# Side-chain swaps in a minibinder against a FecR family protein

The target, a FecR family protein from Bacteroidales (possibly a single domain of it): MEVPRGSEYWIVLPDGTRVWLNAATELKYPVAFHAKERRVYLKGEAYFEVAPDKNRPFYVETEEVKIRVLGTVFDVNTHYTRGVRTVLVEGAVALEWGDQKEIRMKPGELADFDRTTTEVTLKEVDVTSYISWKEGYFVFEDEPLEEIMHTLSLWYDKEFLFVGKRSRALHFSGHIKRYERIETILSAITDVTGVEFRMNGQIILIH

The starting design, a 72-residue minibinder: HKDDDDKDKKKKRKAIKFELKNAKHQYKLLKRLLKDNKENGSDISPEEIEELKDRKKEAKEEIKELEKELKQ

Modelled complex:
């Protein structure tokens, strides 16, 4: 199952698990799950409502991390430029990475795997900020502008290019409707940060 | 131990490959933008064109450094 840039989708897996797929997301899953486990591969972002089954653990494999659950509500995002973010809404998660590293998550926690350090950090977060995309909103809370533009690039199917050094490190907070025109969103960012955007075809220059 | 050193090298190489992919993407965009401007014109000011050329040079040097680190 592949979801292109600028699109979103949701599906029901063979076990009754519901999955929402964000833009530029690939989910590989079998026609029928194995008798002793349920395993999927994810590249991109997906929100999972995993059907409870204590006899068949559910695995979400990404390039960097593996997530194991029995019946859990969570979001996994591999699009974050510096790493992979896992947010636990309800239930329990065992997150595995590297050589036999493992951490367990509680509801309301974000696990942030850093691609540079290959370490995982946990923190308590407002889960709403990380799952609002499936409800039609971007919610940014003190987010680096570079990550915001990456997120927007996937949803609006645009390329972004930072020209100035300072604008890349700026942070933005805001609630934005996902279905607005990109010009409206960029204007709102300009109003708060003073950053200038210039459209040149499919490439948006950021000063 | 030697095994620990090998794991650290693989981790470092993976991080460098990720950075290299991003730098090459930025360089490709810069090349395309400057080529389009030269062939078709644009509303980009001469000052901004010079900034883009400088940014392109930086990206090329970053690629070169990262490739050197991979060969290491």
């Amino acid at each position: 199952m592949e979801v292109p840039r600028g699109s979103e989708y949701w599906i029901v897996l063979p076990d009754g698990t519901r999955v929402w797929l964000n833009a530029a997301t690939e989910l590989k899953y079998p026609v029928a799950f194995h008798a002793k486990e349920r395993r999927v591969y994810l590249k991109g972002e997906a929100y999972f409502e995993v059907a409870p089954d204590k006899n068949r653990p559910f695995y979400v494999e990404t390039e960097e991390v593996k997530i194991r659950v029995l019946g859990t509500v969570f979001d996994v995002n591999t699009h974050y430029t510096r790493g992979v973010r896992t947010v636990l809404v309800e239930g329990a998660v065992a997150l595995e990475w590297g050589d036999q590293k493992e951490i367990r998550m509680k509801p309301g926690e974000l696990a942030d795997f850093d691609r540079t350090t290959t370490e995982v950090t946990l923190k308590e977060v407002d889960v709403t900020s990380y799952i609002s995309w499936k409800e039609g909103y971007f919610v940014f809370e003190d987010e680096p502008l570079e990550e915001i533009m990456h997120t927007l690039s996937l949803w609006y199917d645009k390329e972004f290019l930072f020209v100035g050094k300072r604008s890349r490190a700026l942070h933005f907070s805001g609630h934005i409707k996902r279905y607005e025109r990109i010009e409206t969103i960029l204007s709102a960012i300009t109003d708060v940060t003073g950053v200038e955007f210039r459209m040149n075809g499919q490439i948006i220059l950021i000063h | 131990h030697k095994d620990d050193d090998d794991k650290d090298k693989k981790k470092k190489r993976k991080a460098i490959k990720f950075e290299l992919k991003n730098a090459k993407h930025q360089y490709k965009l810069l090349k395309r933008l400057l080529k389009d401007n030269k062939e078709n014109g644009s509303d980009i000011s001469p000052e901004e064109i010079e900034e883009l050329k400088d940014r392109k040079k930086e990206a090329k040097e970053e690629i070169k450094e990262l490739e050197k680190e991979l060969k290491q």

The binder's two helices face a site built mostly from strands and loops. One patch includes the target's D99, R115 and T118. Another includes its hydrophobic L161, V163, I203 and L205, along with the polar E159, R198 and H207.

Every structure here is a model, and whether binding goes up or down is a computed prediction that no experiment has checked. Each mutant is made from the working design, the best so far, and compared with it.

## E48D and L52I

On the binder's second helix, E48 forms a salt bridge with target R198 and a hydrogen bond to H207, while L52 rests on V163 and L205. Swapping both is predicted to be harmful, and the starting design stays.

The mutant cannot be placed reliably on the target, so there are no new contacts to read. Aspartate has less reach and isoleucine branches closer to the backbone, and either could disturb the fit.

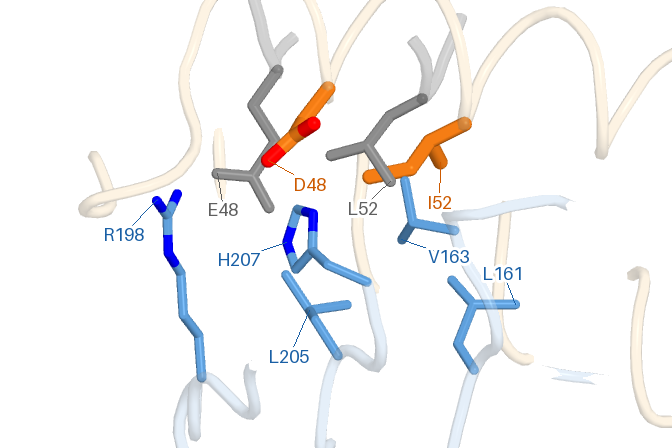
E48D and L52I near target V163, R198, L205 and H207, with old side chains gray, new ones orange and target residues blue. The close-ups each come from a single predicted structure, whose polar contacts are dashed; the text follows the consensus of the predictions, so the two can differ.

## K11L and F18H

In the first helix, K11 hydrogen-bonds to target T118, and F18 lies against T81 and R115. Predicted affinity is higher with these swaps, and both enter the working design.

L11 settles against the target's E64, F113 and T118, while H18 keeps the R115 contact. Leucine plausibly suits the aromatic F113 better than a charged lysine does, though neither swap is tested alone.

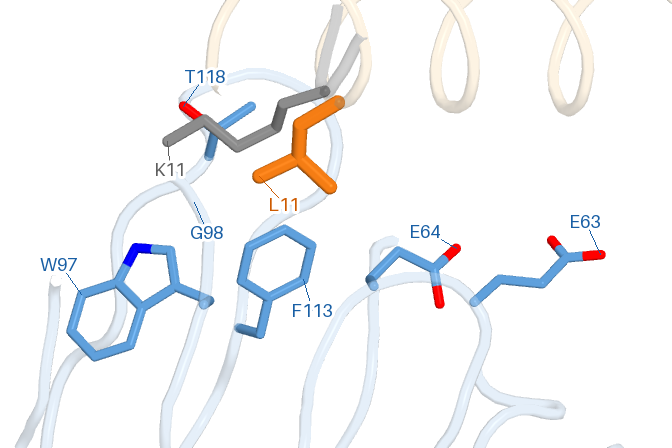
K11L among target E64, F113 and T118, with the old binder laid onto the new pose.

## K7H

Binder K7 lies along the target loop at G98 and D99. Histidine here is predicted to be harmless but no help, so lysine stays.

H7 touches the same residues, and binder D8 trades a hydrogen bond to the D99 backbone for a salt bridge with target K101. A full positive charge seems unnecessary at position 7.

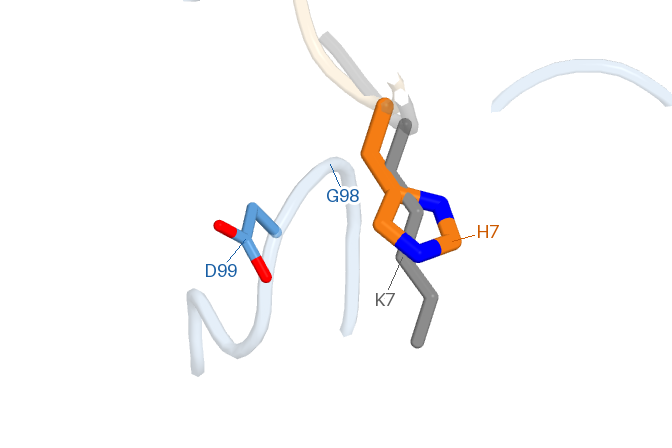
K7H beside target G98 and D99.

## Q26I

Q26, in the first helix, only grazes target F160 and L161. Predicted affinity is about level after the swap, which is not kept.

I26 merely brushes L161, probably too lightly for its hydrophobic surface to count.

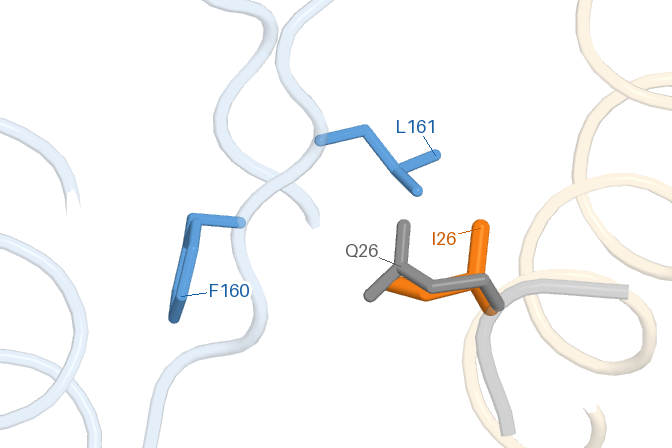
Q26I near target F160 and L161.

## H18Y and L33W

Binder H18 leans on target R115, and L33 on N200 and L205. By the score, this mutant ties with the working design and is set aside.

Y18 hydrogen-bonds to the target's R115 and Y80 backbone, and W33 covers I203 and L205. Binder E48 loses its salt bridge with R198, however, so gains and losses may cancel.

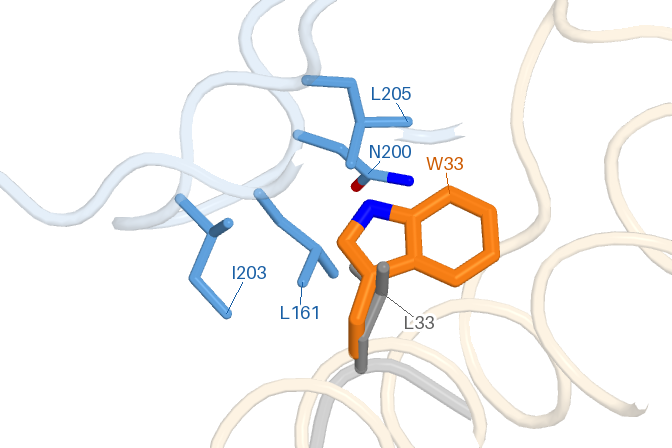
L33W with target L161, N200, I203 and L205.

## D4N and E58M

Near the binder's N-terminus, D4 sits against the like-charged target D99. E58, on the second helix, skims K165. The pair is predicted to be neutral, and neither is adopted.

N4 replaces the repulsion with a hydrogen bond to D99, while M58 finds no lasting contact. A bond from a potentially floppy terminus may be worth little.

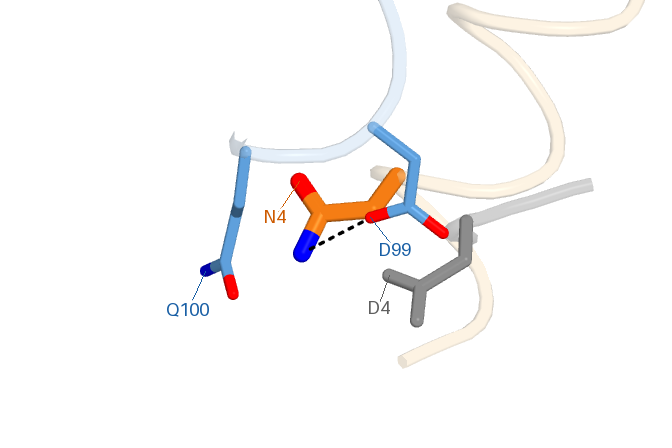
D4N near target D99 and Q100, with the old binder laid onto the new pose.

## L11H, E48S and L52F

Binder L11 sits against target E64, F113 and T118, E48 bonds to R198 and H207, and L52 now only brushes V163. The mutant is inferior by the score and is dropped.

H11 leaves leucine's partners for G98, S48 loses the polar bonds, and F52 rests on V163. Giving up the F113 contact is a plausible cost, but the three swaps cannot be separated.

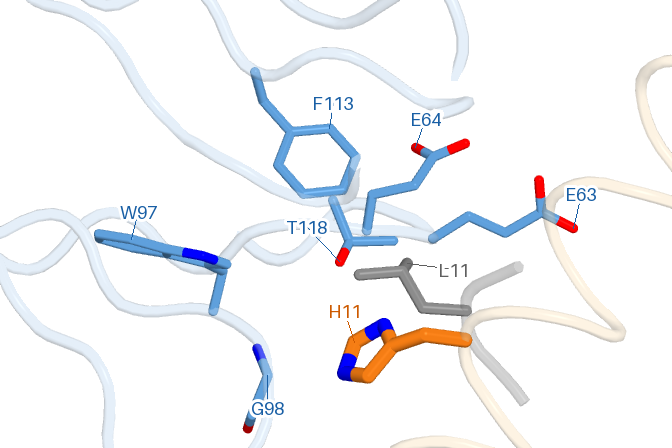
L11H with target E64, G98, F113 and T118.

## D3G and D4Q

Both binder aspartates are near target D99, with D3 at the fringe and D4 against it. Removing their charges leaves predicted affinity essentially unchanged, so the working design stands.

G3 remains peripheral, and Q4 forms a backbone hydrogen bond to D99. As with D4N, relieving this repulsion seems to matter little.

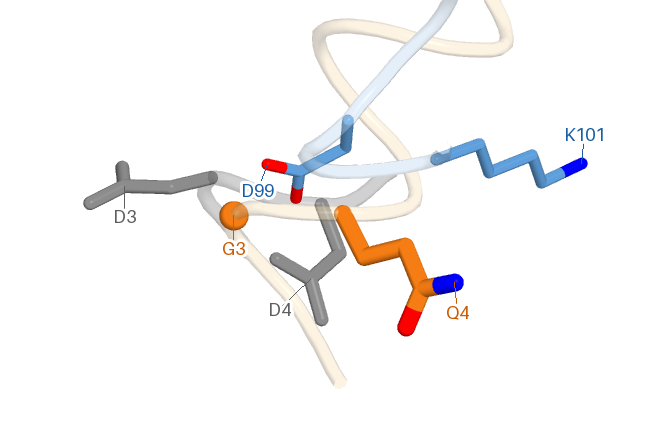
D3G and D4Q near target D99 and K101.

## D3N, L29M, E48V and L52F

Binder D3 grazes target D99, L29 touches E159 and I203, E48 bonds to R198 and H207, and L52 skims V163. Together the swaps are predicted to be harmless, without a gain, and none is kept.

N3 stays marginal and M29 retains only E159. V48 meets V163, and F52 spreads over L161, V163 and L205, while binder L33 loses N200 and L205. The new hydrophobic contacts may offset the losses, and E48's salt bridge appears dispensable.

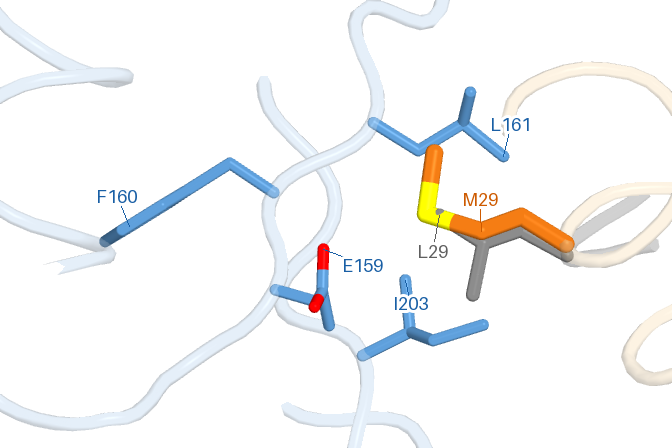
L29M with target E159, L161 and I203.

## L33V

L33, in the first helix, contacts target N200 and L205. Valine is predicted to be helpful and joins the working design.

V33 nestles against L161, I203 and L205. Elsewhere, binder R32 reaches I203 and H18 hydrogen-bonds to R115. This swap is isolated, so the gain is its own, perhaps because a compact side chain lets the helix seat better on the hydrophobic strands.

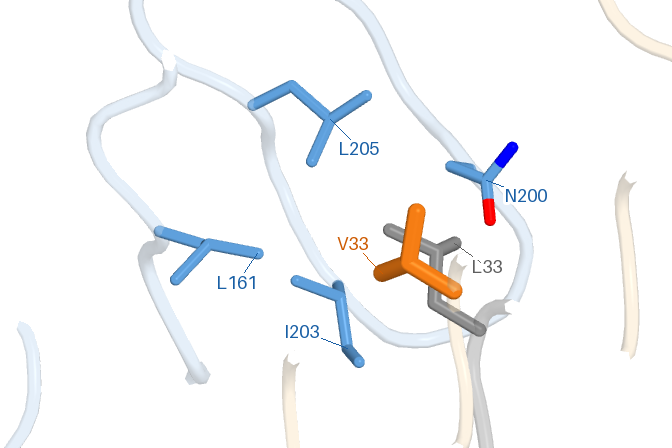
L33V with target L161, N200, I203 and L205.

## D36N and E48A

Binder D36 lightly touches target N200, while E48 now lies on V163 and hydrogen-bonds to H207. This mutant is superior by the score, and both swaps carry forward.

N36 hydrogen-bonds to N200, which binder V33 now touches too, and A48 hardly reaches V163. Asparagine can both donate and accept hydrogen bonds, which may suit N200, though removing the glutamate could also contribute.

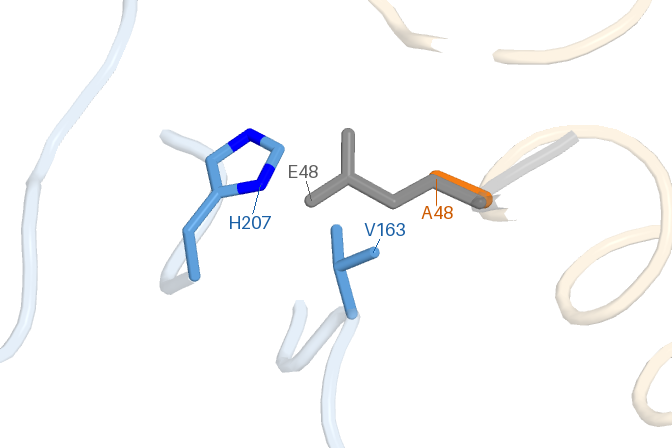
E48A near target V163 and H207.

## D8Q, K12S and V33F

Binder D8 hydrogen-bonds with target D99 despite their like charges, K12 grazes T118, and V33 fits against L161, N200, I203 and L205. Predicted affinity is much lower, and the mutant is discarded.

Q8 leaves D99 and only skims T116, S12 stays marginal, and F33 keeps valine's partners. Binder L11 loses E64 and F113, and K7 loses G98. That suggests the start of the first helix has loosened. Bulk at 33 is not clearly to blame, since tryptophan was tolerated in an earlier design.

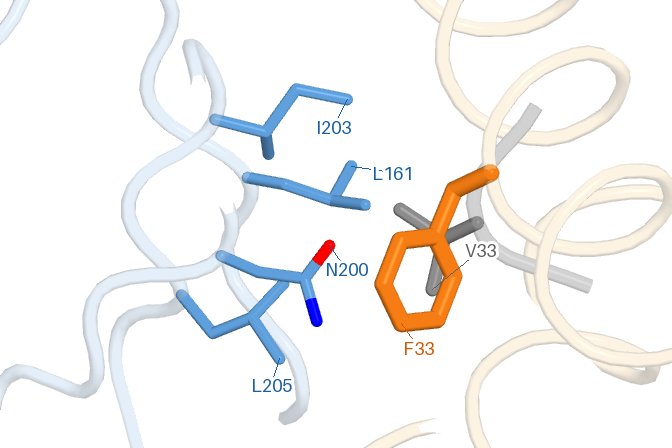
V33F with target L161, N200, I203 and L205.

## D5G, E51D and R55Q

Binder D5 brushes target D99, and E51 brushes V163 and K165. R55 hydrogen-bonds to the F162 backbone but sits near the positive R168. The combination is predicted to be helpful and becomes the working design.

G5 makes a backbone hydrogen bond to D99, and D51 bonds to the G164 backbone. Q55 keeps the F162 bond and adds one to R168. Replacing a repulsion with a hydrogen bond is an attractive explanation, although the credit belongs to the set.

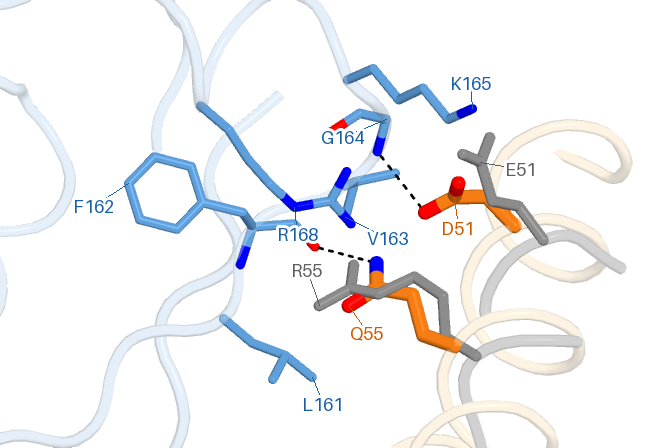
R55Q and E51D with target F162, G164, K165 and R168.

## G5S, L11F and I44V

G5 bonds through its backbone to target D99, L11 contacts E64, F113 and T118, and I44, in the loop between the binder's helices, touches L205. Predicted affinity comes out lower, so none of the swaps is kept.

S5 has no stable contact, F11 loses E64, and V44 still meets L205. Binder K7 and D8 lose their own backbone bonds to D99, though K7 gains a salt bridge to it. Either serine or the larger ring may shift this end of the helix.

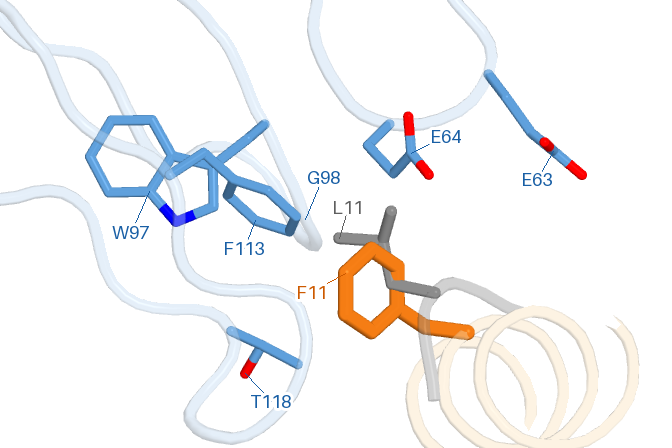
L11F with target E64, F113 and T118.

## K14I, H18Y, L30A and I44E

Binder K14 hydrogen-bonds to the target's E63 backbone, and H18 bonds to E63 and E64 while leaning on R115. L30 touches L161, and I44 touches L205. By the score the mutant is superior, and all four swaps are adopted.

I14 lies against E63 and E64, Y18 holds on to E63 and R115, and A30 largely withdraws from L161. E44 keeps L205 while adding a salt bridge with R198 and a hydrogen bond to H207. Recovering these former partners of E48 may drive the gain, but no mutant isolates it.

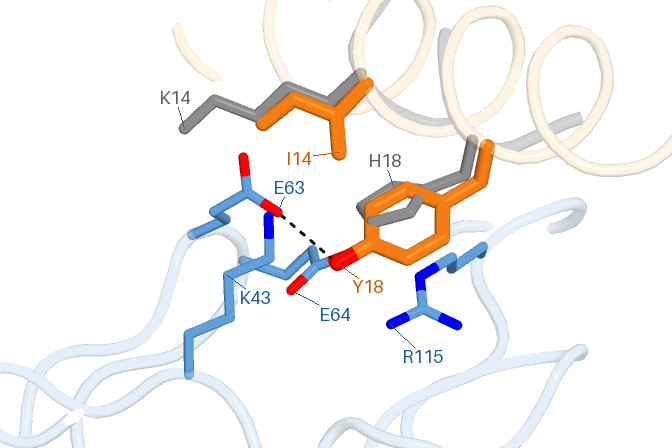
H18Y and K14I with target K43, E63, E64 and R115.

## R13K and K38A

Neither of these first-helix residues has a lasting contact with the target. The swaps are predicted to make no real difference and are left out.

K13 and A38 are likewise out of contact, which probably explains the tie.

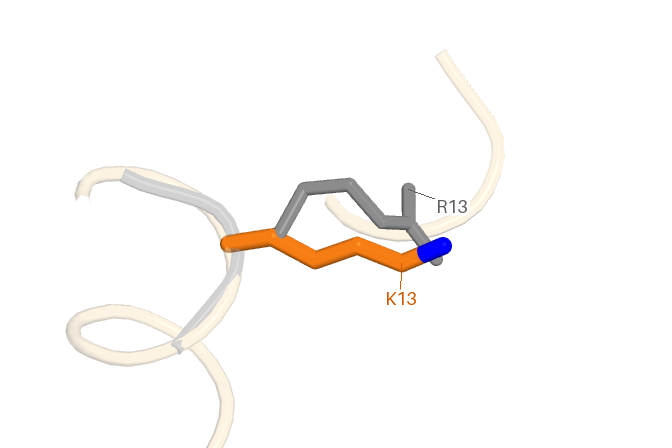
R13K, with no target residue close enough to draw.

## L29Y

Binder L29 lies across target E159, L161 and I203. Tyrosine is predicted to be harmful, so leucine stays.

Y29 touches the same residues, so the contacts do not explain the drop. A rigid ring may fit less comfortably than leucine or the flexible methionine tolerated earlier.

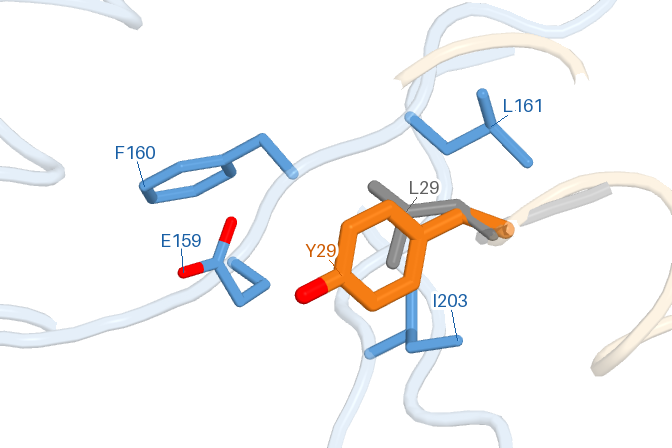
L29Y with target E159, L161 and I203.

## The final design

The best design overall is the K14I, H18Y, L30A and I44E mutant, which also carries D5G, K11L, L33V, D36N, E48A, E51D and R55Q. Its predicted affinity is far higher than that of the start, and its interface is modelled with confidence.

Final sequence: HKDDGDKDKKLKRIAIKYELKNAKHQYKLAKRVLKNNKENGSDESPEAIEDLKDQKKEAKEEIKELEKELKQ

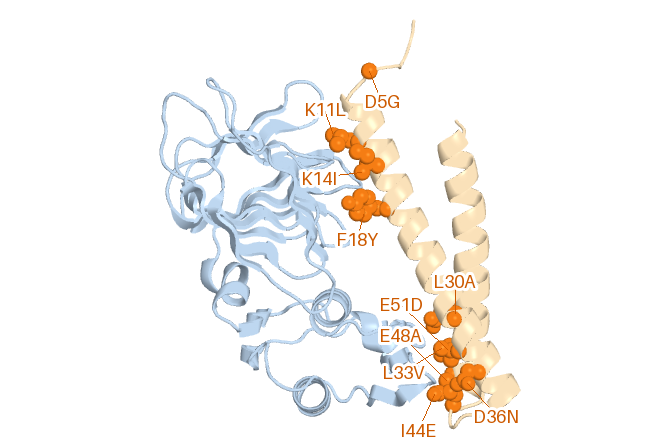
The final complex, with the target pale blue, the binder pale orange and side chains that differ from the start as orange spheres.

## What this target wants

The predictions favor medium or small aliphatic side chains at the hydrophobic contacts: binder L11 against target F113, L29 and V33 over I203 and its neighbors, and L52 on L161 and V163. Of these, L33V and L29Y give the cleanest evidence, because each was tested alone.

Around those contacts, the favored design matches polar partners. Binder K7 and D8 hold the target's D99 loop, Y18 bonds to E63, H25 to E159 and N36 to N200. An acid at 44 meets R198 and H207, and a neutral amide at 55 bonds to the F162 and G164 backbone without placing a positive charge beside R168. Position 48 can be as small as alanine.

The predictions argue against tyrosine at 29. More tentatively, since these came in groups, they disfavor rings at 11, the E48D and L52I pair, and changes that weaken the hold on the D99 loop. Little is expected from the swaps tried at binder positions 3, 4, 13, 26, 38 and 58.